This document concerns the Peptidase S12 Pab87-related C-terminal domain-containing protein, from Bacteria.

Target sequence, numbered sequentially from its first residue: MRIDSKIYDAYVGQYELAPDFIITVSKEDNRLVAQAPGHPKIELLPESEIEFFVKEYDAQIMFVWSRNGEVTHSTIRLNGREAQAKKIK

Starting nanobody sequence, numbered the same way: QVQLQESGGGLVQPGGSLRLSCAASGSTIDDNLTGWYRQVPGKERELVATIFGDGNTYFADSARGRFTISRGNAKNTVYLQMNNLKPEDTAVYYCWSLDIFTGSSKTWGQGTQVTVSS

A model of the two together, with the target as the first chain:
Amino acid sequence: MRIDSKIYDAYVGQYELAPDFIITVSKEDNRLVAQAPGHPKIELLPESEIEFFVKEYDAQIMFVWSRNGEVTHSTIRLNGREAQAKKIK
Amino acid sequence: QVQLQESGGGLVQPGGSLRLSCAASGSTIDDNLTGWYRQVPGKERELVATIFGDGNTYFADSARGRFTISRGNAKNTVYLQMNNLKPEDTAVYYCWSLDIFTGSSKTWGQGTQVTVSS
Repeated sequence: MRIDSKIYDAYVGQYELAPDFIITVSKEDNRLVAQAPGHPKIELLPESEIEFFVKEYDAQIMFVWSRNGEVTHSTIRLNGREAQAKKIK
Repeated sequence: QVQLQESGGGLVQPGGSLRLSCAASGSTIDDNLTGWYRQVPGKERELVATIFGDGNTYFADSARGRFTISRGNAKNTVYLQMNNLKPEDTAVYYCWSLDIFTGSSKTWGQGTQVTVSS
């Protein structure tokens, strides 16, 4: 599945799962990648325009848009449980 | 409040093996991201290995193929099995654990010294 990578620009930023565990999301070569502190970058593979999964882990991320057209946070599902990561940049 | 206690460090010859343990008390770490960092004096801490809540693992390049990380059969313990140890593996090894569902900061242990020397 291919998605117009221009929408990915809205997802780029930093998402706080904990004060000392902030996930960096970036765009590389029309692909969306995420990186946890100390860990390598991993590709986020699209399931939809807002929902992504990773091949390496049982993990999904859903980007949440405000009515103002900005991404405000993401919902991360890991091992069947959900966590919230506030977009701080 | 979770408390982490490392054990299993010590002095070993090159090519030897050590098994580090990280025992948690106060609450469960079964669903936490848990792992090991190490620090050589004068350098920044570096990630060695991580075990995720679903059982998947990550290893830094320096550890891949020589180290394994696992959870104990009795819950609340994480092990780092270190094989074929080299002098460059000499460091203080720190266990850490993070519950991403609460949003609290990582918990760290006190560290255990591993020394690889002939």

Every structure and every binding effect described here is inferred by computation; none has been observed in an experiment.

Problem: The starting nanobody is the first reference. How does the mutation Phe52Tyr, in CDR2, change its predicted binding?

Solution: The variant ranks worse, so the reference stays as it is. In the reference, the binder's Phe52 lies against the target's Tyr57. The model does not place the variant reliably, so Tyr52's own contacts cannot be read. Tyrosine keeps the aromatic ring but adds a polar hydroxyl, which probably suits this spot less well.

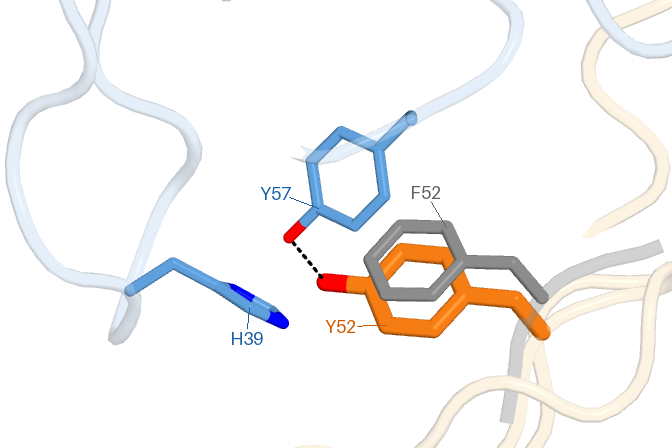
Close-up of Phe52Tyr, with the old side chain in gray, the new one in orange and target residues His39 and Tyr57 in blue. Here and below, any dashes link polar atoms that lie close in one sampled model; only those that persist from model to model count as bonds in the text.

Problem: Ile100 sits in CDR3. What does Ile100Thr do to the same reference?

Solution: Predicted binding is strongly diminished, and the mutation is dropped. Ile100 nestles among the target's Leu17, Leu78 and Ala83, all nonpolar. Threonine is smaller and carries a hydroxyl, so it likely fills this greasy patch poorly, although the variant's uncertain pose leaves its new contacts unknown.

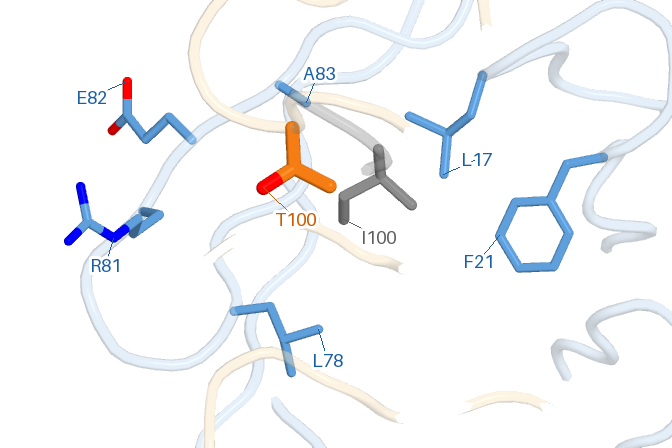
Close-up of Ile100Thr with target residues Leu17, Phe21, Leu78, Arg81, Glu82 and Ala83.

Problem: In CDR1, what follows from Leu33His?

Solution: The variant underperforms by a wide margin in silico, and the reference is kept. Leu33 rests on the target's Phe21, a nonpolar pairing. Histidine is more polar, which may weaken that pairing; the model gives no dependable placement for it.

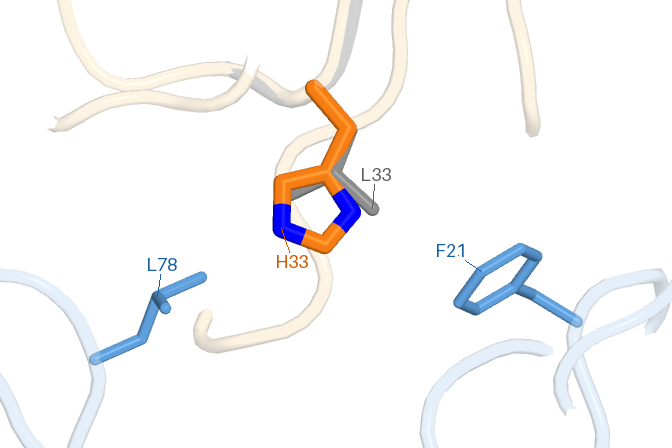
Close-up of Leu33His, the variant laid onto the earlier design's pose, with target residues Phe21 and Leu78.

Problem: Three CDR3 mutations are made together: Leu98Glu + Gly103Val + Ser104Ala. Does the modelled interaction get stronger or weaker?

Solution: Much weaker, so none of the three is carried forward. Leu98 packs against the target's Phe21, while Gly103 and Ser104 only graze the stretch Leu17 to Pro19. Putting a negative charge against Phe21 is a plausible cause, but the mutations are not separated here, and the variant's pose is too uncertain to show what replaces the old contacts.

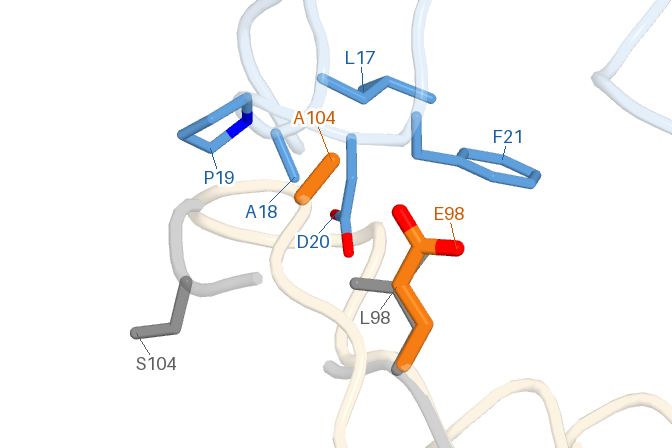
Close-up of Leu98Glu and Ser104Ala, the variant laid onto the earlier design's pose, with target residues Leu17, Ala18, Pro19, Asp20 and Phe21.

Problem: CDR2 takes three mutations at once: Phe52Leu + Asn56Val + Tyr58Asn. How does this variant compare?

Solution: It ranks far worse, and the reference is unchanged. Phe52 and Asn56 both touch the target's Tyr57, and Tyr58 covers His39 and Pro40. Two aromatic rings disappear together, which could well cost contact surface. How much each mutation contributes cannot be told, and the model offers no trustworthy view of the new side chains.

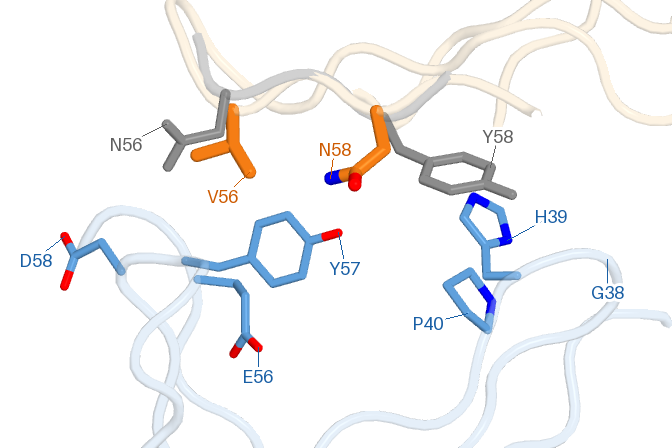
Close-up of Tyr58Asn and Asn56Val, the variant laid onto the earlier design's pose, with target residues Gly38, His39, Pro40, Glu56, Tyr57 and Asp58.

Problem: Back in CDR3, what is the effect of Ile100Leu + Ser104Thr + Ser105Tyr?

Solution: Predicted binding drops sharply, and the reference stands. Ile100 holds the nonpolar patch of Leu17, Leu78 and Ala83 on the target; Ser104 and Ser105 lie at the edge, brushing residues from Ala18 to Asp20. Leucine is as greasy as isoleucine but differently shaped, and Tyr105 is much bulkier than serine. Either might be to blame, and without a settled pose the contacts do not decide.

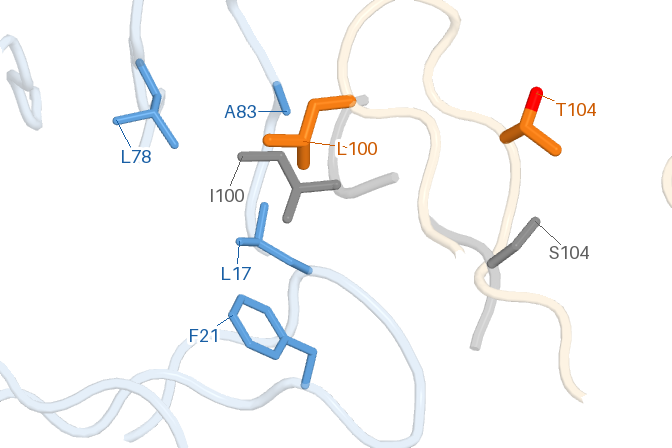
Close-up of Ile100Leu and Ser104Thr with target residues Leu17, Phe21, Leu78 and Ala83.

Problem: Phe101 is the next residue along CDR3. What does Phe101Arg do?

Solution: The modelled interaction gets far weaker, and the mutation is not kept. Phe101 spreads over the target's Arg81, Glu82 and Ala83. Arginine gives up the aromatic ring and brings a positive charge close to Arg81, which probably counts against it. Its actual position in the variant remains unclear.

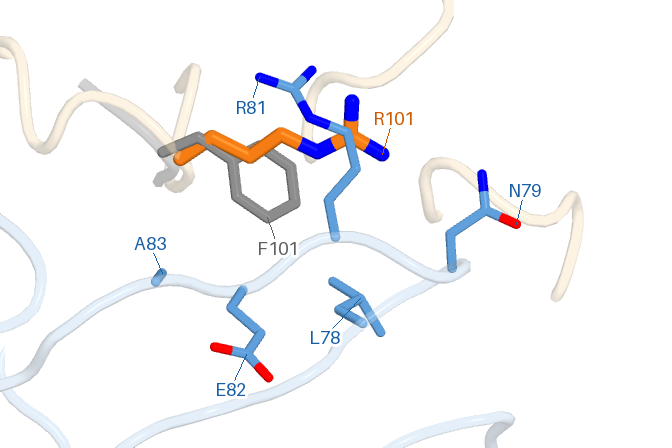
Close-up of Phe101Arg, the variant laid onto the earlier design's pose, with target residues Leu78, Asn79, Arg81, Glu82 and Ala83.

Problem: A variant combines mutations in CDR2 and CDR3: Phe52Val + Ile100Tyr + Lys106His. Where does it rank?

Solution: Far below the reference, which is retained. Three contact points change together: Phe52 on the target's Tyr57, Ile100 on its nonpolar patch, and Lys106, which hydrogen-bonds to Asp20 through its backbone and to Asp20's backbone through its side chain. Valine's smaller, non-aromatic side chain may be part of the trouble, but the loss cannot be divided among the three, and the new contacts are not resolved.

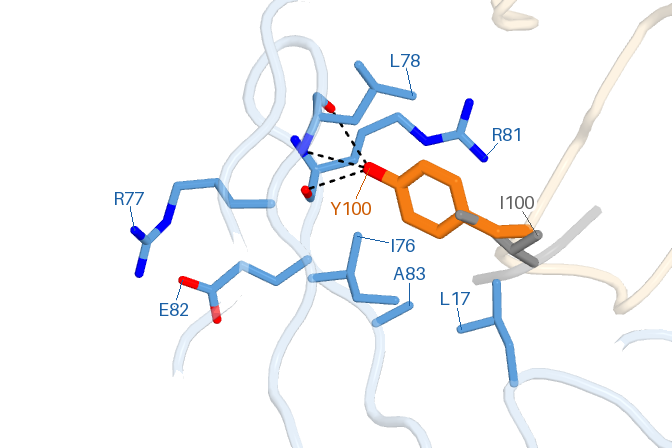
Close-up of Ile100Tyr with target residues Leu17, Ile76, Arg77, Leu78, Arg81, Glu82 and Ala83.

Problem: What if Phe101 is replaced by an uncharged, flexible side chain, as in Phe101Met?

Solution: This variant, too, ranks far worse, leaving the reference in place. Methionine is nonpolar and has no charge to clash with Arg81, yet it does not stand in for phenylalanine over the target's Arg81, Glu82 and Ala83. The missing aromatic ring is the likely reason, though the model is unsure where Met101 goes.

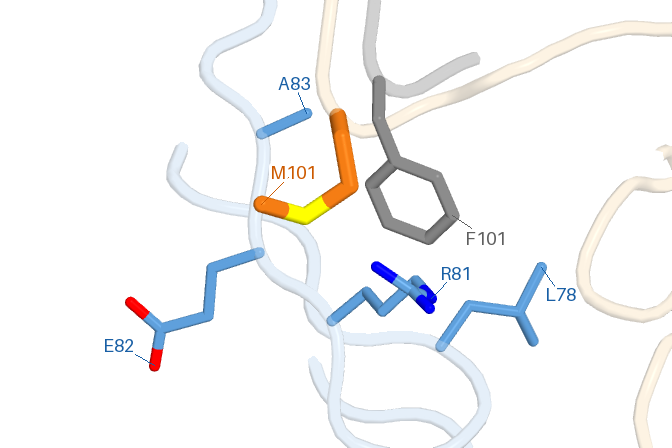
Close-up of Phe101Met with target residues Leu78, Arg81, Glu82 and Ala83.

Problem: The same side chain can be tried in CDR2. What does Phe52Met do?

Solution: It is predicted to diminish binding greatly, and it is discarded. Phe52 meets the target's Tyr57 ring to ring; methionine is nonpolar but not aromatic, so the loss of the ring again looks like the likeliest explanation. The variant has no firm pose against which to check this.

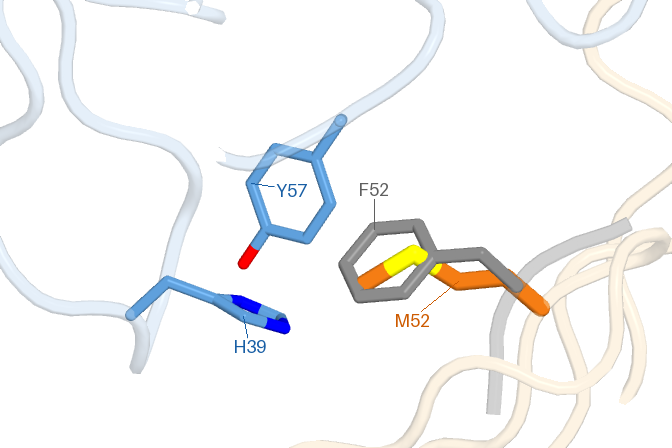
Close-up of Phe52Met with target residues His39 and Tyr57.

Problem: At the same position, how does Phe52Trp fare?

Solution: It outperforms the reference in silico and becomes the new reference. Trp52 leaves Tyr57 and packs instead on the target's Phe21, His39 and Leu78. There are small costs elsewhere: Leu47 loses its contact with His39, and Lys106 its packing on Phe21. Tryptophan's larger aromatic surface, reaching more of the target, probably outweighs them.

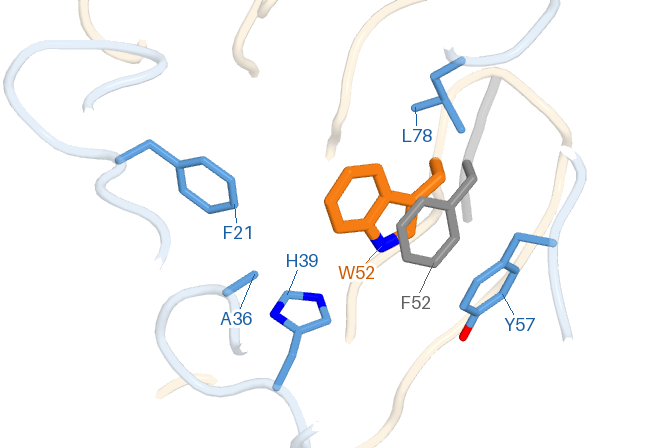
Close-up of Phe52Trp with target residues Phe21, Ala36, His39, Tyr57 and Leu78.

Problem: The reference now carries Trp52. What does Gly53Pro, right beside it in CDR2, do?

Solution: The variant ranks far better and becomes the reference. Gly53 had only brushed the target's Asn79. Pro53 packs on Leu78 and makes a backbone hydrogen bond to Asn79, while Trp52 adds contact with Ala36 and Asp54 with Leu78. Proline supplies a nonpolar side chain where glycine has none, which likely explains much of the predicted gain.

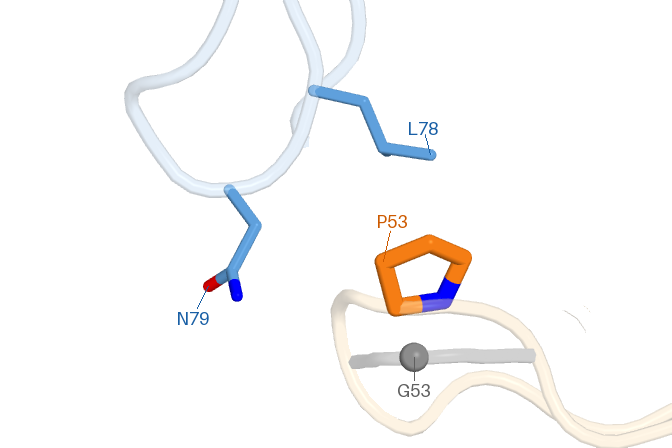
Close-up of Gly53Pro with target residues Leu78 and Asn79.

Problem: With Trp52 and Pro53 in place, what do Trp52Asp + Asn56Gly + Tyr58Thr do to CDR2?

Solution: Predicted binding falls steeply, and the reference is kept. The whole pose shifts. Asp52 still reaches the target's Phe21 and His39 but loses Ala36; Gly56 trades Tyr57 for a backbone hydrogen bond to His39; Thr58 gives up Gly38, His39 and Pro40 for Pro37. Asp31's salt bridge with Arg81 is lost, though Asp99 forms another. The new contacts evidently do not compensate, perhaps because two large aromatic side chains are gone, but no single mutation can be blamed.

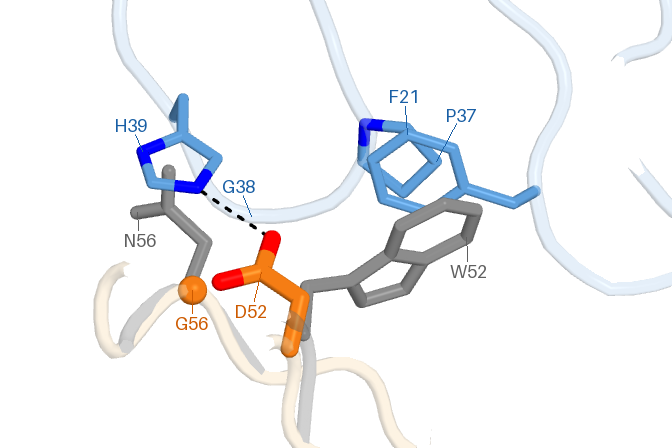
Close-up of Trp52Asp and Asn56Gly, the old binder laid onto the new pose, with target residues Phe21, Pro37, Gly38 and His39.

Problem: What is the outcome of Thr50Ser + Pro53Ile in CDR2 together with Phe101Gly in CDR3?

Solution: The variant ranks far worse and is set aside. In the reference, Thr50 hydrogen-bonds to the target's His39, Pro53 touches Leu78 and Asn79, and Phe101 covers Arg81, Glu82 and Ala83. Glycine removes that last side chain entirely, a probable contributor, but the three mutations are not tested apart and the variant's contacts are not reliably modelled.

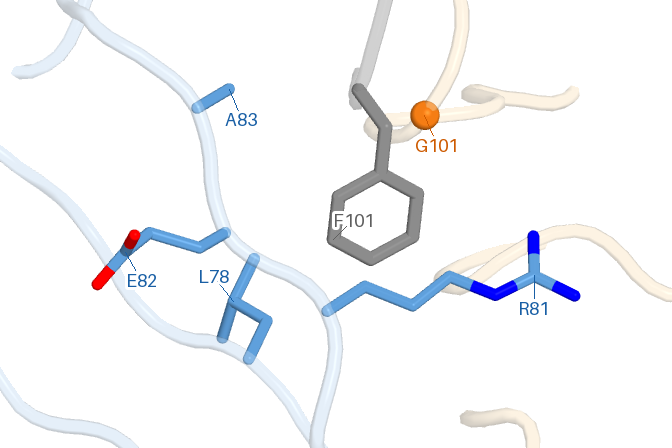
Close-up of Phe101Gly with target residues Leu78, Arg81, Glu82 and Ala83.

Problem: Next come Asp54Asn + Asn56Ile in CDR2 and Lys106Gly in CDR3. Does predicted binding rise or fall?

Solution: It rises: the variant ranks better, and all three mutations enter the reference. Asn54's side chain hydrogen-bonds to the backbone of the target's Tyr57, and the residue packs on Leu78 and Asn79. Ile56 stays on Tyr57, a nonpolar side chain against an aromatic one. Gly106 loses the lysine side chain's bond but keeps its backbone hydrogen bond to Asp20, to which Trp96 now also bonds. Trp52 gains Tyr57 while losing Ala36 and a hydrogen bond to His39. The better CDR2 contacts may drive the gain, but credit cannot be assigned to any one mutation.

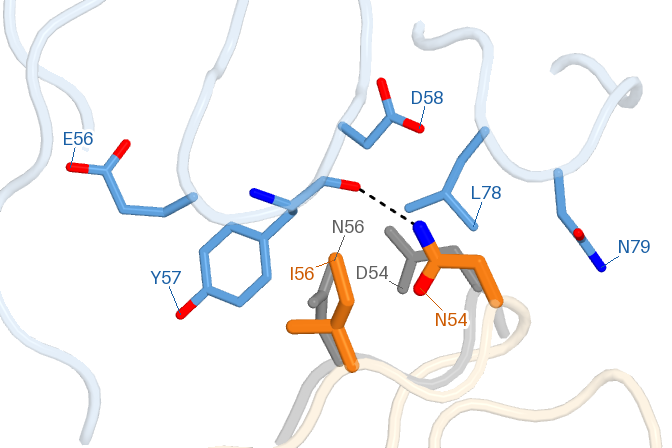
Close-up of Asp54Asn and Asn56Ile with target residues Glu56, Tyr57, Asp58, Leu78 and Asn79.

Problem: What change comes from Thr28Ser in CDR1 plus Phe101Tyr + Ser104Glu in CDR3?

Solution: Practically none: the variant ranks level with the reference, which is not replaced. Tyr101 keeps the packing on the target's Arg81, Glu82 and Ala83 and adds a side-chain hydrogen bond to the backbone of Leu78. Residue 28 has no lasting contact before or after, and residue 104 still just skims Ala18 and Pro19. Keeping an aromatic ring at 101 probably helps preserve binding; why the extra bond brings no predicted gain is not clear from the contacts.

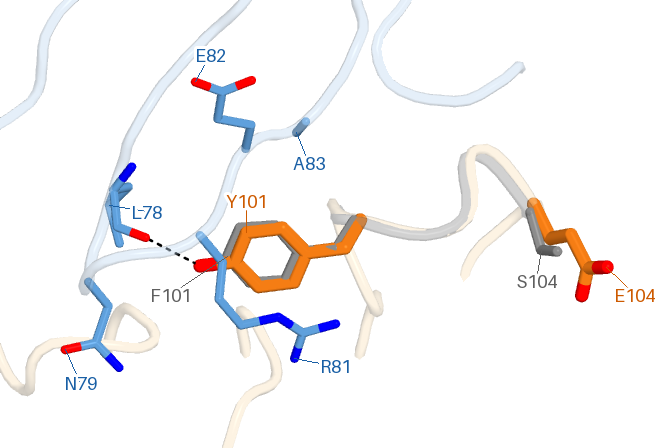
Close-up of Phe101Tyr and Ser104Glu with target residues Leu78, Asn79, Arg81, Glu82 and Ala83.

Problem: Finally, what does Leu98Tyr do in CDR3?

Solution: The modelled interaction becomes far weaker, and the reference holds. Leu98 packs on the target's Ala18 and Phe21. Tyrosine is larger and carries a polar hydroxyl, so it probably fits less well there, but its placement is too uncertain to confirm this.

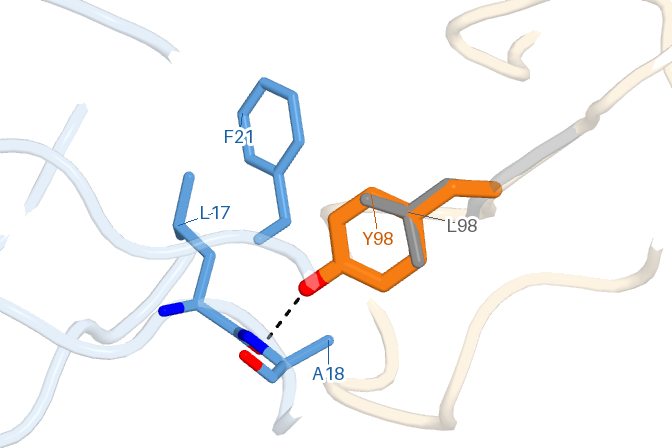
Close-up of Leu98Tyr with target residues Leu17, Ala18 and Phe21.

The overall best is therefore the reference carrying Phe52Trp + Gly53Pro + Asp54Asn + Asn56Ile + Lys106Gly. It ranks far better than the starting nanobody, and its interface is modelled with confidence.

Final nanobody sequence: QVQLQESGGGLVQPGGSLRLSCAASGSTIDDNLTGWYRQVPGKERELVATIWPNGITYFADSARGRFTISRGNAKNTVYLQMNNLKPEDTAVYYCWSLDIFTGSSGTWGQGTQVTVSS

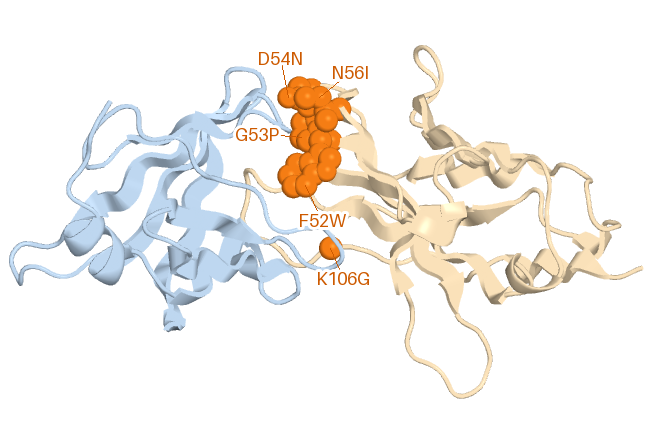
The whole final complex, target in pale blue and binder in pale orange, with the side chains that differ from the start shown as orange spheres.

What this target wants from a binder, as far as the predictions go, is a mostly nonpolar and aromatic surface with a few well-placed polar contacts. Position 52 favors a large aromatic side chain: tryptophan ranks above phenylalanine, and phenylalanine above tyrosine and methionine. Beside it, proline at 53 is favored over glycine, touching Leu78 and Asn79. Asparagine at 54 and isoleucine at 56 fit the area around Tyr57, but they were tested only together, along with glycine at 106. That glycine suggests the lysine side chain is dispensable in this setting, since the backbone bond to Asp20 remains.

In CDR3, position 101 favors an aromatic ring over Arg81, Glu82 and Ala83; arginine and methionine fare far worse, while tyrosine, tested alongside other mutations, holds level. Leucine at 98 and at 33, both against Phe21, is favored over the replacements tried, as is isoleucine at 100, although some of those replacements came in combinations. Tyr58, over His39 and Pro40, and Thr50, bonded to His39, also look worth keeping, but only combined mutations speak to them. Asp31, paired with Arg81, was never mutated itself.

The predictions advise against polar replacements in the nonpolar contacts at 33 and 100, and against losing the aromatic rings at 52 and 101. They also caution that a nonpolar side chain is not enough by itself: its size and shape seem to matter too.